# Tuning a Minibinder Against a Leviviricetes Coat Protein

Let us begin with an arginine. It is the very last residue of our target, a coat protein from Leviviricetes, and it places a long, positively charged side chain at a site otherwise built largely from strands and helices.

Here is the target: MLSDPISYKVAGVATNHPRTAVGTEFNEYSVSDGTSVVRVGSSKTKGRVRKFVSKTATKVAADPISAVNQSVNAVVTVTLSNASFGFTTAELKALVLDAADFLTNTSGANTDKILGGER

And here is the starting minibinder, 73 residues long: SKRKAVVEGAVFNAKGEPVMAEAMEELLKSMKPGENADDVIEQTLKLLDEIEEKRGDPNDPIILITIVVYVNN

Here is the predicted structure of the unmutated complex.
């Protein structure tokens, strides 16, 4: 079981997220005003196991056309899907860490490209 | 609903390499999140179902990263 709280960055600052819910498929971790919510869980399907971490960030921003303040959400989810056999835990961990390195190295250059719609 | 959604993503194979494929681009663009953030996990798992059916190798690990943005009206 992950710690309670977990630490997850909000705007680049490490921030505690207490556990606010325990579910059958995921647990939820949230800051007190609900503007940063992290969900960690798993799902099984035929012959595959899926594990995920999902962060939802919420803010109020003005629509650039109407100038009306609106609530906006951004959700970033990282999901590992693998067969129930064939890869060790250490190999699966390495795959996740390699993906994280791809996104973070070179000052996030690949993340910038992905946000611009490059694939 | 009048909610906007912007969907971006990256798919990585068993070697940890990013997978760039036109088919994956079409699948990512077809993803339509629900009206709230709780639906994003469900929509991501459905996207994985489609990606895995099209790849033809059931043992190949996939890391999927999705970024979805909503505007609540």
């Amino acid at each position: 079981m992950l710690s309670d709280p977990i630490s997850y960055k909000v705007a680049g600052v490490a921030t505690n997220h207490p556990r606010t819910a325990v579910g059958t498929e995921f647990n939820e971790y949230s800051v007190s005003d609900g503007t940063s919510v992290v969900r960690v869980g798993s799902s099984k399907t035929k012959g595959r196991v899926r594990k995920f971490v999902s962060k939802t960030a919420t803010k109020v921003a003005a629509d650039p056309i109407s100038a009306v303040n609106q609530s906006v959400n951004a959700v970033v989810t990282v999901t590992l899907s693998n067969a129930s056999f064939g890869f060790t835990t250490a190999e699966l961990k390495a795959l996740v860490l390699d993906a994280a390195d791809f996104l973070t190295n070179t000052s996030g250059a690949n993340t910038d490209k992905i946000l611009g719609g490059e694939r | 609903s009048k909610r906007k959604a912007v969907v971006e993503g990256a798919v990585f194979n068993a070697k940890g390499e990013p997978v760039m494929a036109e088919a994956m681009e079409e699948l990512l663009k077809s993803m339509k999140p629900g009206e709230n953030a709780d639906d994003v996990i469900e929509q991501t798992l459905k996207l994985l179902d489609e990606i895995e059916e099209k790849r033809g190798d059931p043992n190949d690990p996939i890391i999927l990263i999705t970024i979805v943005v909503y505007v609540n009206n």

Every structure and outcome that follows was computed, and none was measured by experiment.

In the starting model, that arginine, target R119, formed a salt bridge with binder E8. The binder's second strand paired, backbone to backbone, with target S71 through S81, while its second helix lay across the target's sheet. Each round mutated the best binder so far, which I will call the template.

## 1. L48→Y

In the L48→Y variant, predicted recognition of the target was poorer, and the template stayed. The leucine, on the binder's second helix, had rested against target R50, T79 and S81. With tyrosine, the complex could not be placed reliably, so we have no new contacts to inspect. Perhaps the ring was too bulky for the space between helix and sheet.

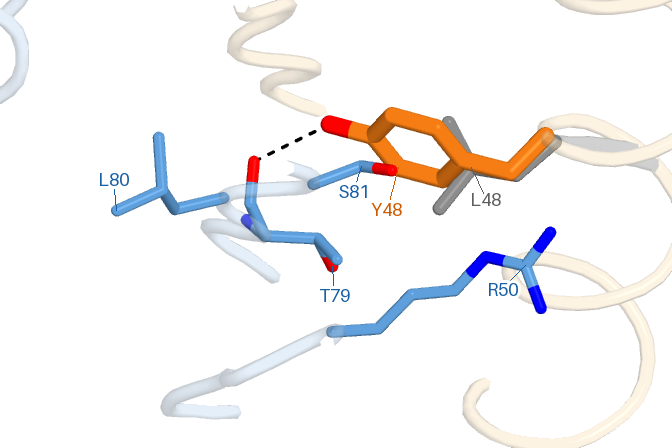
L48→Y, with the old side chain gray, the new one orange, and target R50, T79, L80 and S81 blue. Each close-up shows one of several predicted models, with close polar atoms joined by dashes; the text goes by what most predictions agree on, which may be fewer bonds.

## 2. E8→I and I41→L

When E8→I and I41→L were introduced into the template, predicted binding declined, and both were dropped. Binder E8, on the first strand, had paired with target R119, and binder I41, on the second helix, had nestled among target F26, R39, F52 and S54. No trustworthy arrangement emerged for the variant. Isoleucine cannot form a salt bridge, and leucine branches differently from isoleucine, so either mutation could have been responsible.

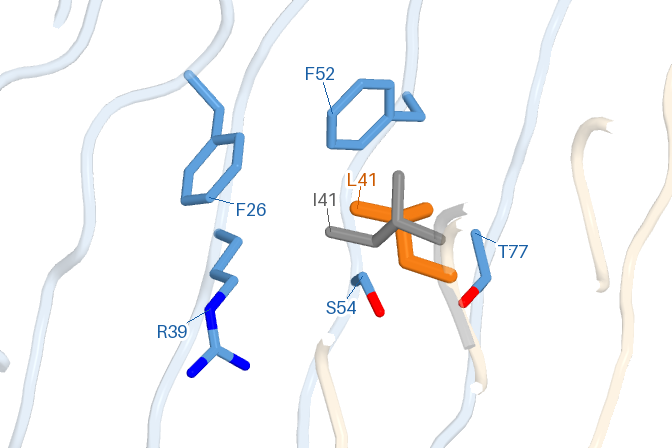
I41→L among target F26, R39, F52, S54 and T77.

## 3. A37→E and R55→M

In this binder, A37→E and R55→M boosted predicted binding, and the pair entered the template. Both sat in loops. Glutamate touched target T56 just as alanine had, and binder position 55 had no lasting partner before or after. Elsewhere, binder P61 reached target L92, while binder N72 lost a hydrogen bond to the backbone of target S71. These contacts do not readily explain the gain, and we cannot credit either mutation alone.

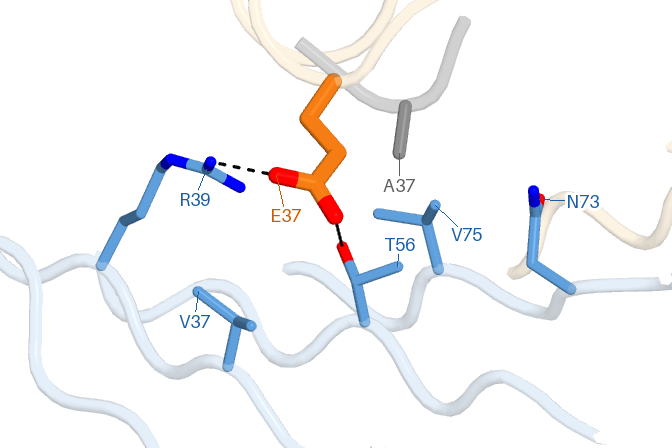
A37→E with target V37, R39, T56, N73 and V75.

## 4. E37→D and P61→L

Relative to the template, E37→D with P61→L seemed to disfavor complex formation in the model, so neither was kept. The shorter aspartate lost hold of target T56. In the loop before the binder's second strand, proline had met target N82, F87, L92 and L95; leucine retained target F87 and L95 but traded the others for L80. Lost reach or lost loop stiffness might account for the decline, although this round could not separate them.

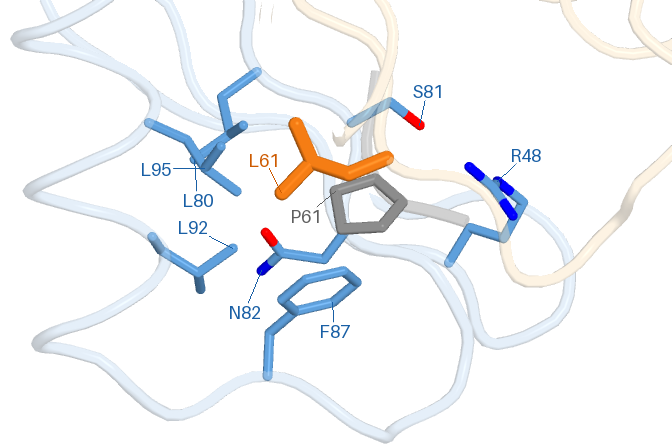
P61→L with target residues including L80, N82, F87, L92 and L95.

## 5. E53→A

For the E53→A variant, the computed strength of binding persisted at about the same level, and the template was left alone. Neither side chain at this position on the second helix engaged the target steadily, which probably explains why the charge was dispensable.

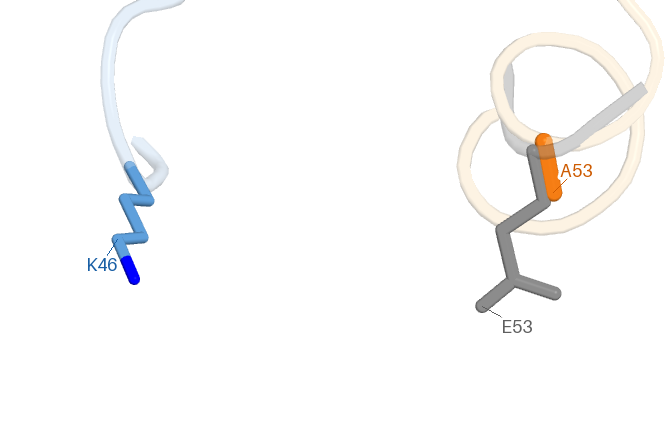
E53→A with target K46.

## 6. F12→L

Under F12→L, predicted affinity for the target went up, and leucine joined the template. On the binder's first strand, phenylalanine had leaned on A99, F102 and L103 of a target helix. Leucine kept only target A99 and F102.

Now notice the wider shifts. Binder E8, I41 and L45 picked up target I114, F26 and S43, respectively, while binder L48, P61 and I65 let go of target S81, L92 and V78. My inference is that a smaller, still hydrophobic side chain let the surfaces settle together more comfortably.

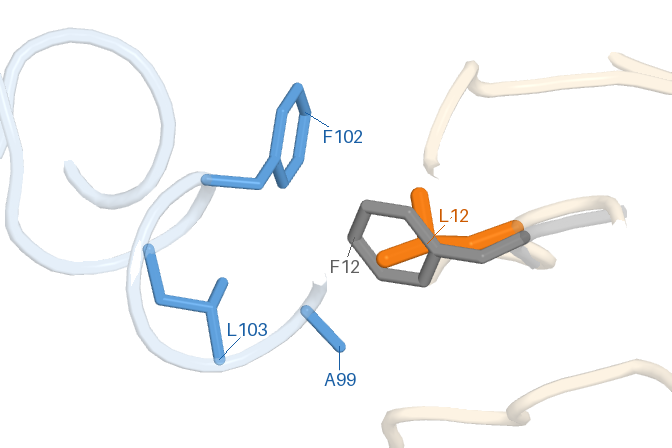
F12→L beside target A99, F102 and L103.

## 7. L12→Q and V69→T

In the variant carrying L12→Q and V69→T, predicted recognition of the target was far poorer, and both were discarded. Where leucine had lain against target A99 and F102, glutamine only grazed A99. Threonine, on the second strand, preserved valine's contact with target A74. Binder E8 and A10 both left target I114, and the salt bridge to target R119 passed from binder E8 to E25. Both mutations put polar groups against nonpolar surface, so this round alone could not assign the blame.

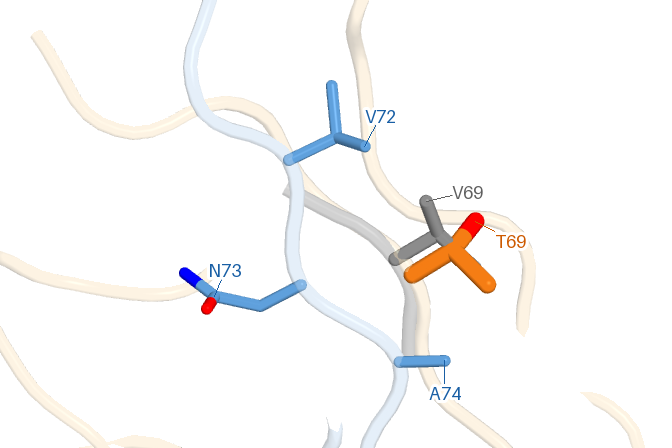
V69→T beside target V72, N73 and A74.

## 8. R3→E

When R3→E was introduced into the template, modelled binding improved, and the mutation was carried forward. This loop position near the binder's start made no stable target contact with either residue, and binder L45 actually lost its contacts with target R50. Reversing the charge may have suited the site's arginines at a distance, but the contacts themselves offer no explanation.

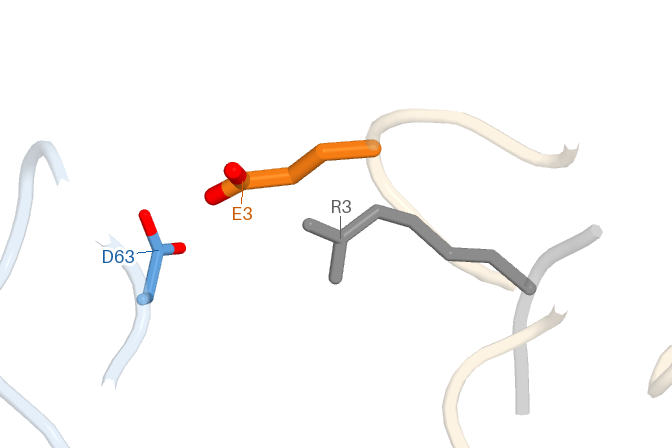
R3→E with target D63, the old binder overlaid on the new pose.

## 9. Y70→V

In this binder, Y70→V reduced predicted binding, so tyrosine remained. On the second strand, both residues paired through the backbone with target N73. Tyrosine, however, also lay against that asparagine and made a further hydrogen bond to it. Valine, short and without a hydroxyl, did neither, suggesting that the side chain added something beyond strand pairing.

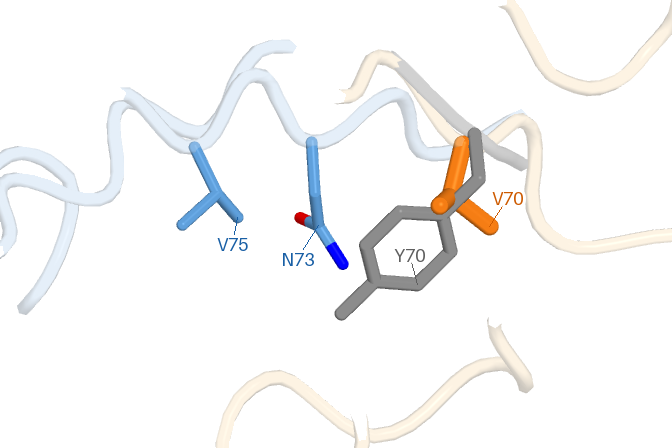
Y70→V beside target N73 and V75.

## 10. K2→V and V71→P

Relative to the template, K2→V with V71→P seemed to strongly disfavor the modelled complex, and neither was retained. Binder position 2, in a loop, had no regular partner either way. On the second strand, valine had rested on target Q70, whereas proline merely brushed target V72. Nearby, binder V69 left target A74, binder Y70 lost its side-chain hydrogen bond with target N73, and binder N72 lost its backbone pairing with target S71. The strand's end apparently loosened, though each mutation's share was unclear.

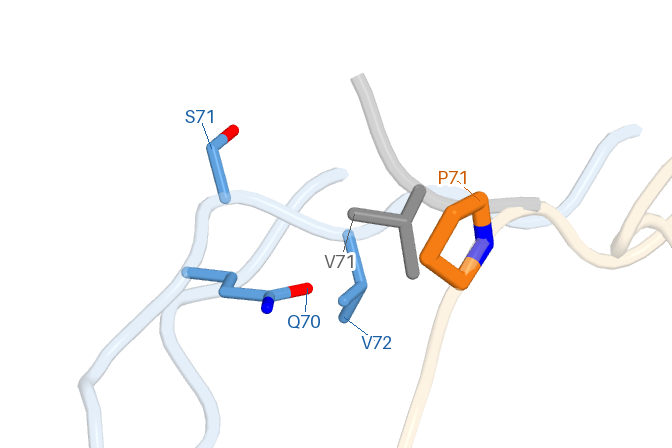
V71→P with target Q70, S71 and V72.

## 11. L12→Q

For the L12→Q variant, the expected strength of binding shrank sharply, and leucine stayed. Its contacts with target A99 and F102 dwindled to a glancing touch on F102, and binder E8 and A10 again parted from target I114. So glutamine could cause a large loss without V69→T. Taken with phenylalanine and leucine, it suggests that this patch favored a moderately sized hydrophobic group and offered little to a polar amide.

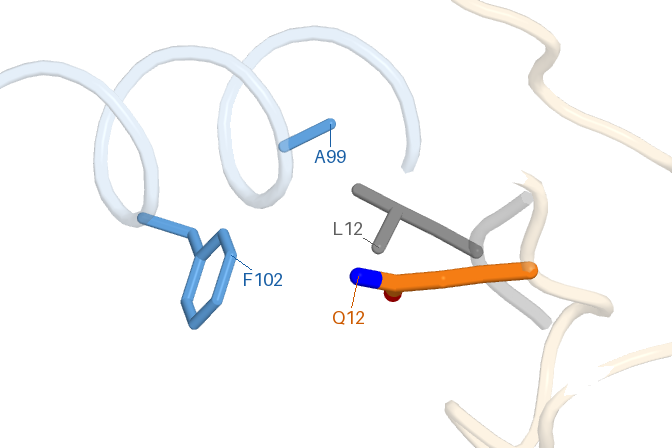
L12→Q beside target A99 and F102.

## 12. V71→P

Under V71→P alone, predicted affinity went down, and the template stood. Again, contact with target Q70 gave way to a faint one with V72, and the neighboring binder residues lost the contact with target A74 and the side-chain hydrogen bond with target N73. Proline lacks a backbone amide hydrogen and restricts the chain's angles, which plausibly disturbed the strand. The loss was milder than in round 10, so K2→V may have contributed there.

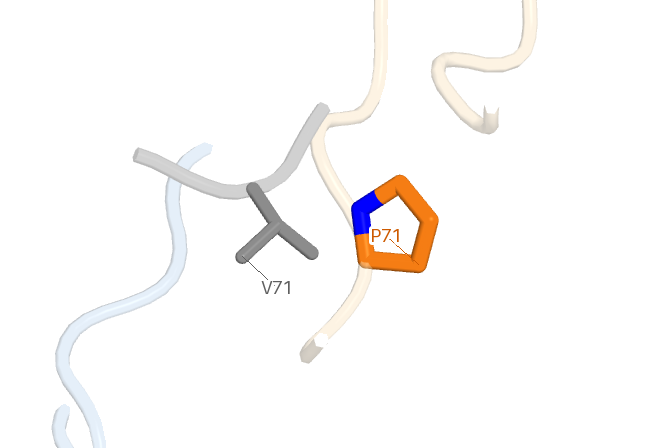
V71→P, with the old binder overlaid on the new pose and no target residue near enough to draw.

## 13. L12→Q and V71→P

In the variant combining L12→Q and V71→P, computed recognition of the target was far poorer, and the pair was set aside. Glutamine only skimmed target A99 and F102, where leucine had sat firmly. Proline replaced valine's hold on target Q70 with marginal contacts along Q70, S71 and V72. Binder P18 also lost target F102, and binder E8 and A10 lost target I114. New contacts with target F87 and R50 evidently did not compensate.

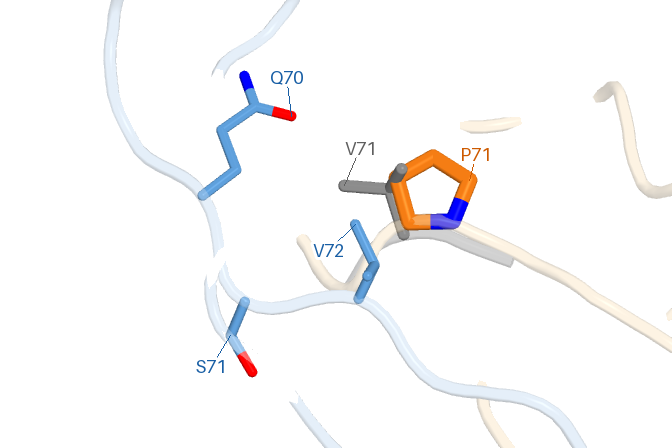
V71→P alongside target Q70, S71 and V72.

## 14. D60→A

When D60→A was introduced, predicted binding held roughly steady, and the template did not change. Aspartate and alanine both made a backbone hydrogen bond to target R48 from this loop. Because that bond used the binder's main chain, trimming the side chain presumably cost little.

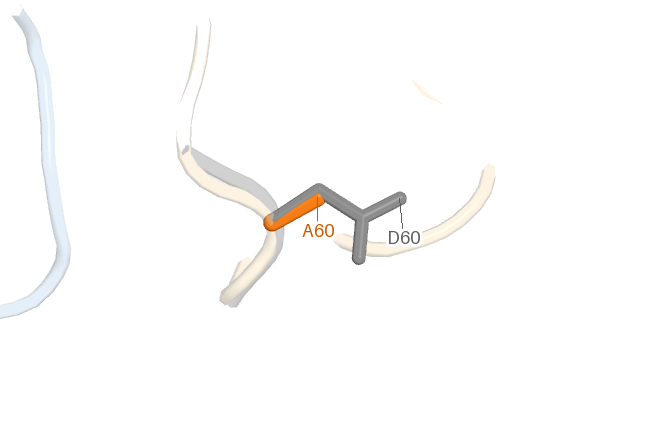
D60→A, with no target residue close enough to draw.

## 15. M55→L and I67→Y

In this binder, M55→L with I67→Y did not appreciably alter predicted binding, and neither was adopted. In the loop, leucine grazed target R48 as methionine had. On the second strand, tyrosine took over isoleucine's contacts with target V76 and L115. That spot apparently had room for a ring, although opposing effects of the two mutations could have cancelled.

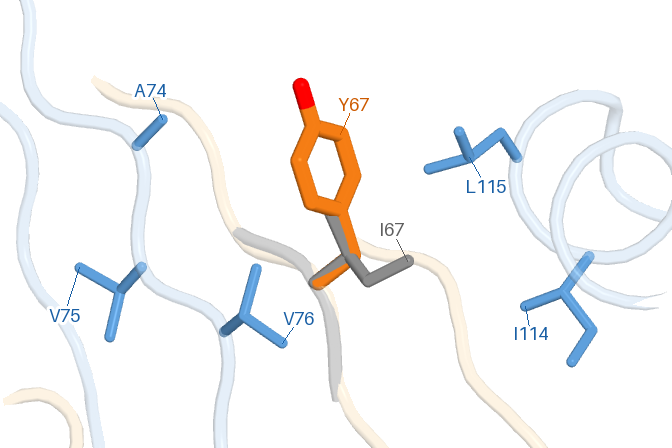
I67→Y among target A74, V75, V76, I114 and L115.

## 16. L28→N

Relative to the template, L28→N seemed to disfavor complex formation in the prediction, and it was not kept. From the binder's first helix, leucine had pressed against target R119, which asparagine scarcely reached. Binder M24 gained contact with that arginine, while binder Y70 lost its side-chain hydrogen bond with target N73. Remember that arginine has a hydrocarbon stem beneath its charge; leucine probably covered it better.

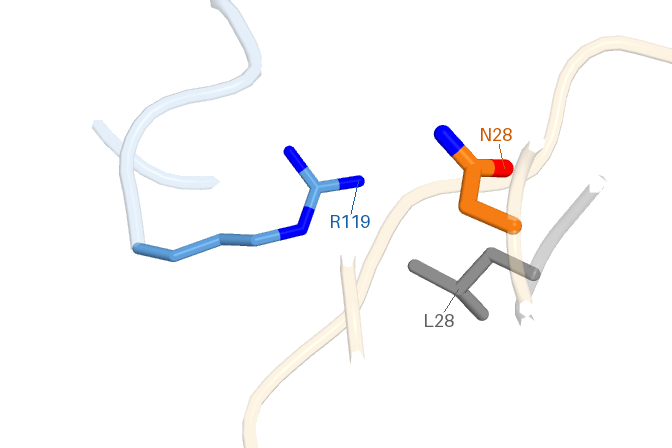
L28→N beside target R119.

## What this target wants from a binder

The best design was the template from round 8, carrying R3→E, F12→L, A37→E and R55→M. It was predicted to bind far better than the start, with a confidently modelled interface.

Here is its sequence: SKEKAVVEGAVLNAKGEPVMAEAMEELLKSMKPGENEDDVIEQTLKLLDEIEEKMGDPNDPIILITIVVYVNN

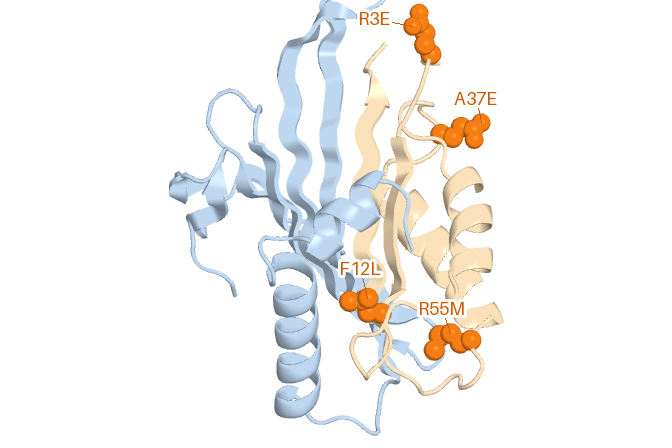
The whole final complex, with the target pale blue, the binder pale orange, and side chains that differ from the start as orange spheres.

So what should you take home? The predictions favor a binder strand, I62 through N72, paired along target S81 back to S71. Its hydrophobic I63, I65 and I67 met target residues including L95, L103 and L115, and its Y70 supplied both a ring and a hydrogen bond at target N73. On the binder's first strand, position 12 did best with leucine against target A99 and F102.

They also favor meeting the arginines with both charge and hydrocarbon. Binder D49 and E52 formed salt bridges in the region of target R48 and R50, beside the aliphatic binder residues I41 and L48, while binder E8 and L28 shared target R119. The other retained mutations accompanied gains that contacts did not explain.

Finally, the predictions argue against a polar amide at binder position 12 or 28, tyrosine at 48, valine at 70 and proline at 71. They favor keeping the paired strand regular and the hydrophobic surfaces snugly covered.